User: I have a nanobody designed against a C40 family peptidase from Polaribacter. How does it sit on its target?

Target: MRKWYIVLLILSLVITSCSSTKNVNNSSRKRVNKTVSKVDRVVANALKYEGVKYRFGGTTTKGMDCSGIVYVSYLEENIQLPRISRDMAKRGRKIALKKAKKGDLLFFKTSKKGRGINHVGLIIAVSNGSIRFIHATTSKGVIISDLSQKYWKNAYVKTNRIL

Starting nanobody: EVQLVESGGGLVQAGGSLRLSCAASGSIRLGFLARWYRQAPGKQRELVASIYDNGATDYVDSVKGRFTISRDNAENTLYLQMNSLKPEDTAVYYCWDILLSGGFGSYWGQGTQVTVSS

Modelled complex:
Amino acid sequence: MRKWYIVLLILSLVITSCSSTKNVNNSSRKRVNKTVSKVDRVVANALKYEGVKYRFGGTTTKGMDCSGIVYVSYLEENIQLPRISRDMAKRGRKIALKKAKKGDLLFFKTSKKGRGINHVGLIIAVSNGSIRFIHATTSKGVIISDLSQKYWKNAYVKTNRIL
Amino acid sequence: EVQLVESGGGLVQAGGSLRLSCAASGSIRLGFLARWYRQAPGKQRELVASIYDNGATDYVDSVKGRFTISRDNAENTLYLQMNSLKPEDTAVYYCWDILLSGGFGSYWGQGTQVTVSS
Repeated sequence: MRKWYIVLLILSLVITSCSSTKNVNNSSRKRVNKTVSKVDRVVANALKYEGVKYRFGGTTTKGMDCSGIVYVSYLEENIQLPRISRDMAKRGRKIALKKAKKGDLLFFKTSKKGRGINHVGLIIAVSNGSIRFIHATTSKGVIISDLSQKYWKNAYVKTNRIL
Repeated sequence: EVQLVESGGGLVQAGGSLRLSCAASGSIRLGFLARWYRQAPGKQRELVASIYDNGATDYVDSVKGRFTISRDNAENTLYLQMNSLKPEDTAVYYCWDILLSGGFGSYWGQGTQVTVSS
């Protein structure tokens, strides 16, 4: 009853012989269908994989690697990126970190040895200078991390925008 | 600690309606994306509906026109209005949100049972 229930179905017994109460409910059920941006769809695609375990070369719910989650999240929106993070870092345009947005890619070098970029994450949110990204890690699988964490902050190399 | 708590489940006859609610605990605000999932006995959990912070929605085909997802950012609550329920809608329903202001990662509710008798 509280809630238009019922309500509100306007009046009682004898008076309910009229069907006018149903018209009120029809107008309250209209909803605004807004277009979902391609960026938001890419991020939403990636978020389906949170908790998936790490698997080198993986691109499915049976296991994913860092570039695998980014690769499939963009591919589901018909954007094919290179499969490995080092090549992925050559696509799109470079973005200053202060201008980073949801959907941008963060590239990292997590080893002092080897050839530069070896890790990638997808930004899911930027708020009050905080940048949160989804990525696959060898120890925890697909997780959300904050770029302010010392490990990721120190490993950070650059940001690229695909869309 | 952040918790999502579902309510409004129950037993209903086919053709009936239920409204599910999902409240986020504390002063934590719902994130840019919220969802309802369901898991029927013996089946994998499936996405039912999504709602973005701008009000955009998406639905699985089997519920389009019957279910309506909505969010109330002031009350920090996610809803699922389920009309014209069918026995195949019988499942445990889970809310999910990416809670940006309250912590890292996504959060799941514990689930609420919906049973539709024929």

Expert: All structures and binding effects here are computed estimates, untested by experiment. Numbering is sequential along each chain, not an antibody scheme.

The nanobody covers a helical patch. Its F32 and W96 meet target L47, its L33 and Y52 rest against target A44, and its R35 hydrogen-bonds to that alanine's backbone. In CDR3, I98 contacts target I124, and S106 hydrogen-bonds to target E50.

User: The nanobody's W96 lies against target L47. What does W96→L do?

Expert: It brings a large predicted loss, with no reliable binding pose. Leucine is also hydrophobic, but probably cannot replace the broad indole surface.

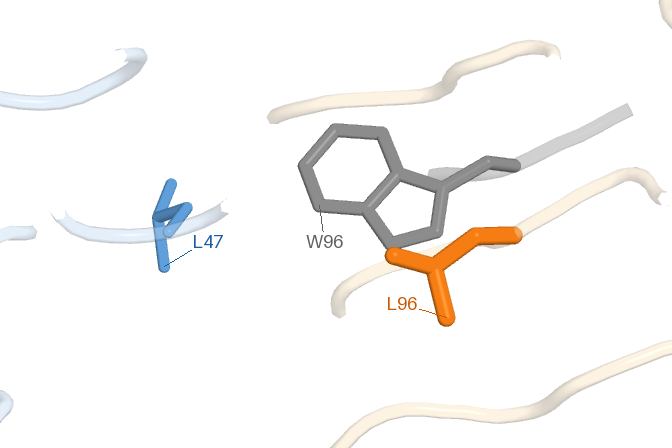
W96→L beside target L47, with the old side chain gray, the new one orange and target residues blue. Dashes in these pictures mark polar contacts in a single prediction; the text counts only contacts that most of the models share.

User: G105 in CDR3 grazes target E50 and I144. What about G105→P?

Expert: This replacement is expected to hurt. Proline makes no lasting contact, and the nanobody shifts, gaining hydrogen bonds to target T35 and R132 but losing packing on target A44 and a bond to target E50. Proline's ring may restrict the loop's shape.

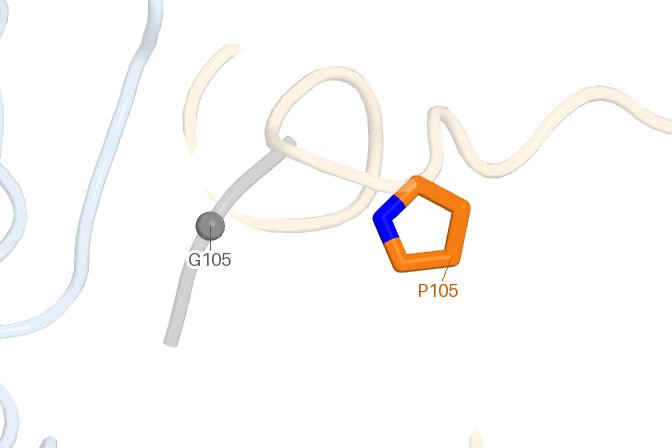
G105→P, with the old binder overlaid on the new pose.

User: And L33→R in CDR1, where leucine touches target A44?

Expert: Binding is predicted to suffer greatly, and no dependable pose emerges. A long, charged side chain likely fits poorly against alanine's methyl group.

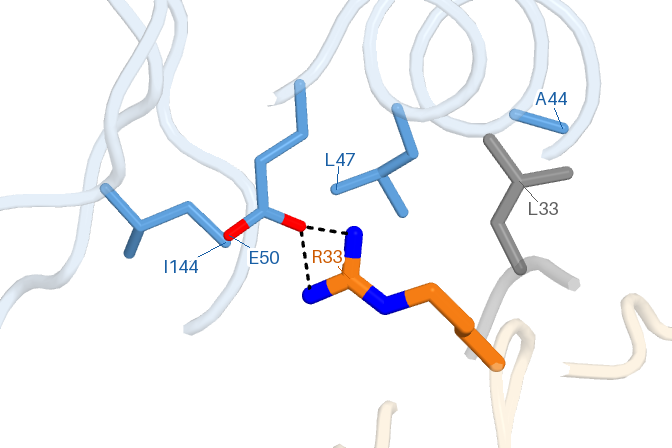
L33→R with target A44, L47, E50 and I144.

User: F104 brushes target R132 and I144, G105 grazes target E50 and I144, and S106 bonds to target E50. What if F104→L, G105→Y and S106→D come together?

Expert: The candidate shows a large predicted loss and no convincing placement. Aspartate might repel target E50, but the replacements' effects cannot be separated.

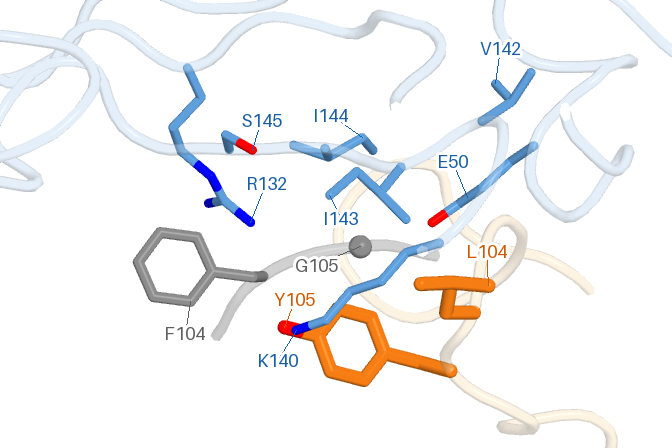
F104→L and G105→Y overlaid on the earlier pose, near target E50, R132 and I144.

User: S101 in CDR3 only skims target R132. How does S101→G fare?

Expert: It is predicted to improve binding and becomes the current lead. Glycine only skims target S127 and R132, but L99's backbone now hydrogen-bonds to target R132, and N54 to the backbone of target T35. Added flexibility may let the loop settle better.

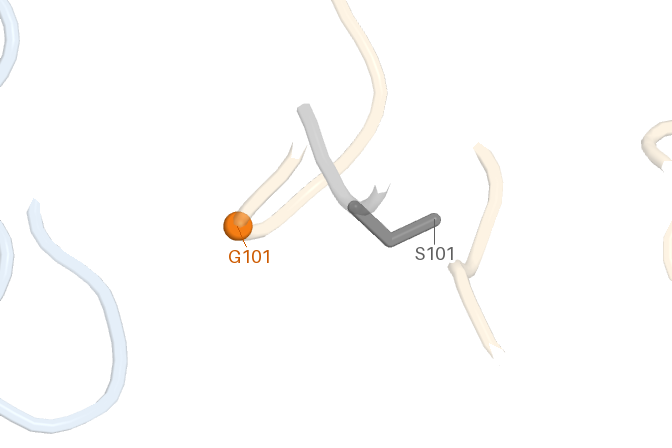
The S101→G site in close-up.

User: F32 contacts target D40, V43, L47 and K102; G105 brushes target E50, R132 and I144; S106 bonds to target E50. What about F32→K, G105→R and S106→P?

Expert: Together they are expected to hurt badly, leaving no trustworthy pose. Lysine removes an aromatic ring, arginine adds bulk, and proline lacks serine's hydroxyl and backbone NH. Any of these could contribute.

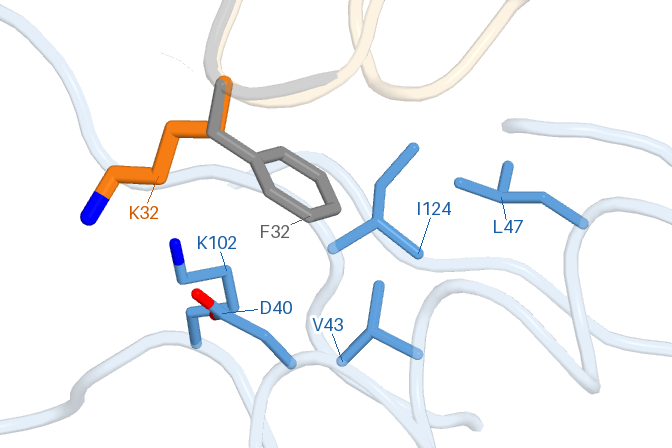
F32→K overlaid on the earlier pose, among target D40, V43, L47, K102 and I124.

User: G31 in CDR1 has no consistent target contact. What happens with G31→S?

Expert: There is a predicted gain, so it joins S101→G in the current lead. Serine makes no consistent contact either, although G105's backbone gains a hydrogen bond to target R132. The effect seems indirect, and the contacts do not show how it arises.

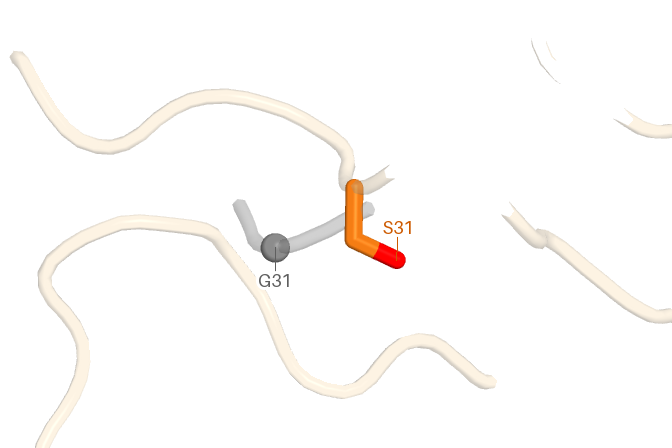
The G31→S site in close-up.

User: F32 still meets target D40, V43, L47 and K102. G103's backbone now bonds to target R132, and F104 rests on target S145 and Q149. How about F32→L, G103→Y and F104→Y?

Expert: This candidate is predicted to impair binding severely and cannot be placed with confidence. Reduced packing at position 32 or crowding in CDR3 could be responsible.

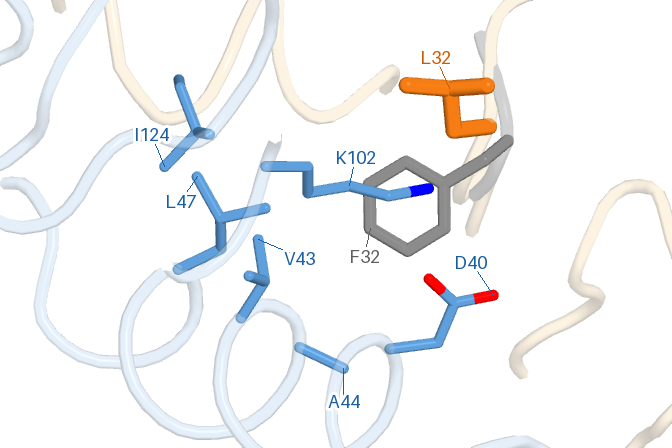
F32→L overlaid on the earlier pose, near target D40, V43, L47 and K102.

User: What about F104→A alone, removing the ring that meets target S145 and Q149?

Expert: The predicted loss is large, with no reliable pose. In this version of the nanobody, the ring may help hold CDR3 in place.

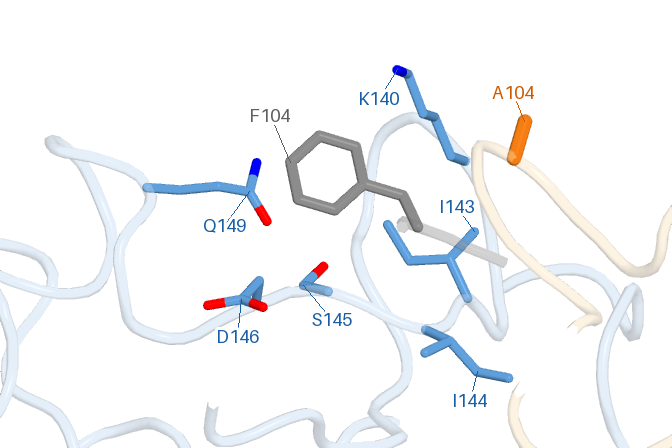
F104→A overlaid on the earlier pose, near target I144, S145, D146 and Q149.

User: Back at the tryptophan against target L47, what does W96→K do?

Expert: It is expected to hurt greatly, and no clear pose results. As with leucine, the missing aromatic surface is a plausible cause, and lysine also brings charge to a hydrophobic contact.

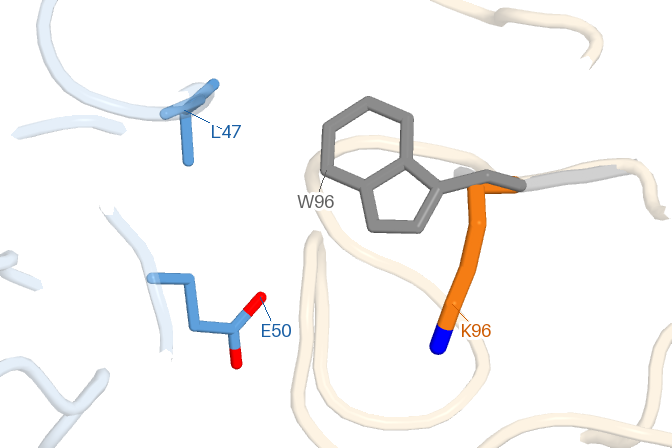
W96→K overlaid on the earlier pose, beside target L47 and E50.

User: G103 in CDR3 hydrogen-bonds to target R132 through its backbone. How does G103→E fare?

Expert: This candidate has a large predicted loss. Glutamate finds no lasting partner on the target and the nanobody moves, so that F104 leaves target Q149 and G105 loses its backbone bond to target R132. The loop may need glycine's small size or flexibility here to present its backbone to that arginine.

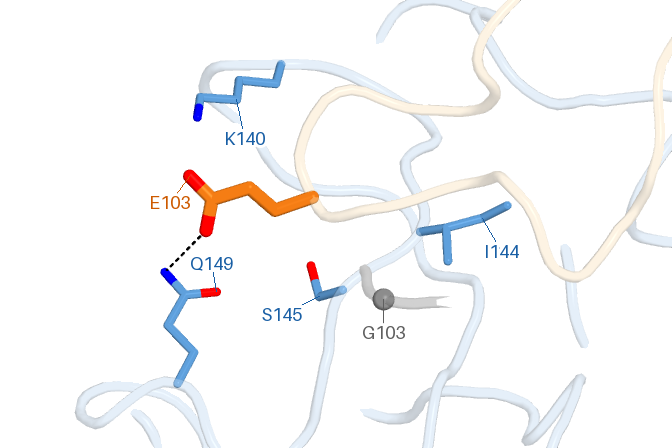
G103→E with target K140, I144, S145 and Q149, the old binder overlaid on the new pose.

User: Y52 in CDR2 lies across target V36, D40 and A44. What about Y52→D?

Expert: A large loss is predicted, without a dependable pose. Aspartate gives up the ring's packing and may repel target D40.

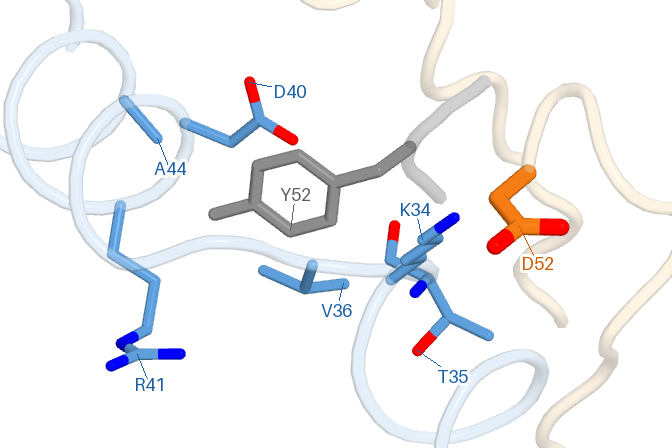
Y52→D near target V36, D40, R41 and A44.

User: And Y52→T, at that same contact?

Expert: It too is predicted to impair binding sharply, leaving the pose uncertain. Threonine is neutral, so the likelier explanation for both candidates is that a short side chain cannot span this patch.

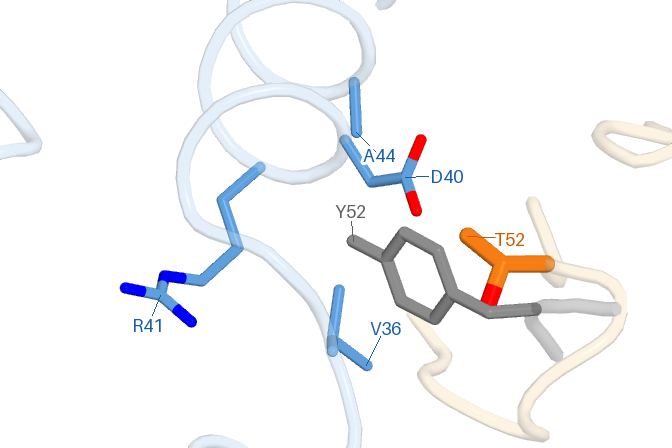
Y52→T with target V36, D40, R41 and A44.

User: The nanobody's A34 in CDR1 and L100 in CDR3 have no stable target contacts, while F104 meets target S145 and Q149. What if A34→S, L100→E and F104→A are combined?

Expert: The combination is expected to help, and all three enter the current lead. S34 and E100 make no stable contacts, and A104 just brushes target I144, S145 and D146. G102's backbone gains a bond to target R132, and the nanobody's framework L47 meets target K48, while I98 loses contact with target L47.

Since F104→A alone is a large predicted loss, its effect appears to depend on one or both partners, perhaps through a rearranged loop.

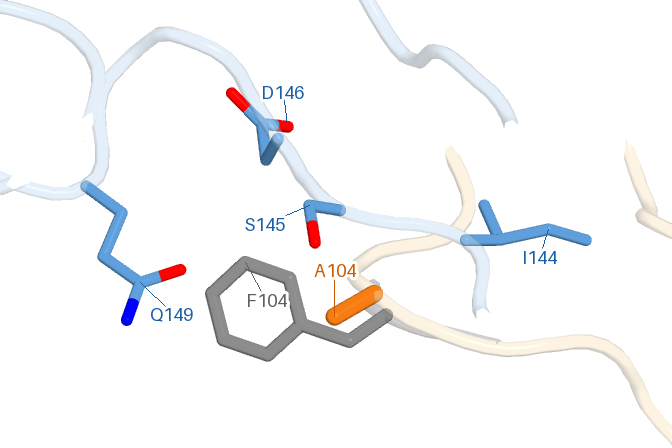
F104→A beside target I144, S145, D146 and Q149.

User: L33 still touches target A44. What does L33→F do?

Expert: It gives a predicted loss. Phenylalanine keeps that contact, but F32 loses its packing against target L47, and framework L47 parts from target K48. The larger ring may nudge the surfaces apart.

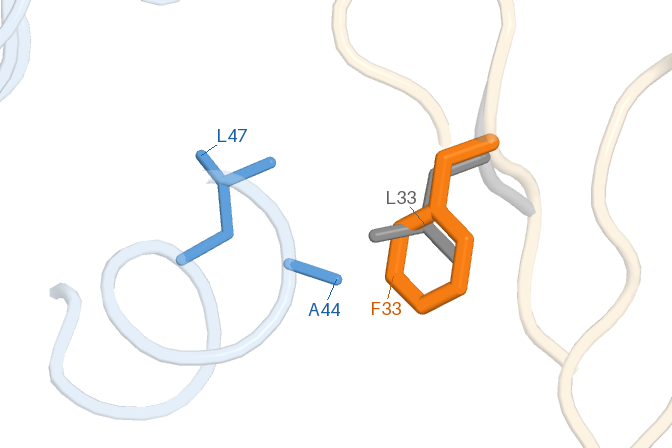
L33→F beside target A44 and L47.

User: G105's backbone now hydrogen-bonds to target R132 and to the backbone of target I144. What about G105→L?

Expert: It is predicted to impair binding substantially. Leucine keeps the bond to target R132 and lies against target I144 and S145, but the pose moves, and G102 and G103 lose their bonds to that arginine. As with proline, the loop seems unable to take a larger residue here without disturbing other contacts.

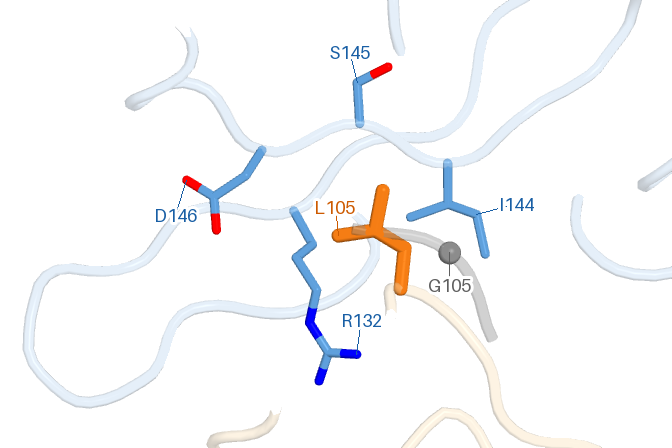
G105→L with target R132, I144, S145 and D146, the old binder overlaid on the new pose.

User: Which design is best overall, and what does this target want?

Expert: The best carries G31→S, A34→S, L100→E, S101→G and F104→A, with a large predicted gain over the start and a confidently modelled interface.

Its sequence: EVQLVESGGGLVQAGGSLRLSCAASGSIRLSFLSRWYRQAPGKQRELVASIYDNGATDYVDSVKGRFTISRDNAENTLYLQMNSLKPEDTAVYYCWDILEGGGAGSYWGQGTQVTVSS

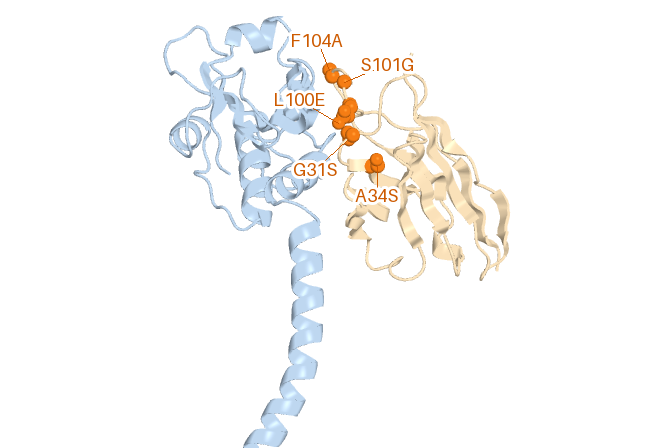
The final complex, with the target pale blue, the binder pale orange and side chains that differ from the start as orange spheres.

The predictions favor large aromatics on the helical patch: W96 against target L47, Y52 across target V36, D40 and A44, and probably F32, though it is never replaced alone. Position 33 suits a medium-sized hydrophobe such as leucine. R35, N54 and S106 supply hydrogen bonds to target A44, T35 and E50, respectively.

On the strands, the predictions favor a glycine-rich CDR3 that offers its backbone to target R132, through I98, L99, G102, G103 and G105, and to target I144 through G105. They disfavor shrinking the aromatics at 52 and 96, adding charge at hydrophobic contacts, enlarging positions 33, 103 or 105, and trimming F104 without the accompanying replacements.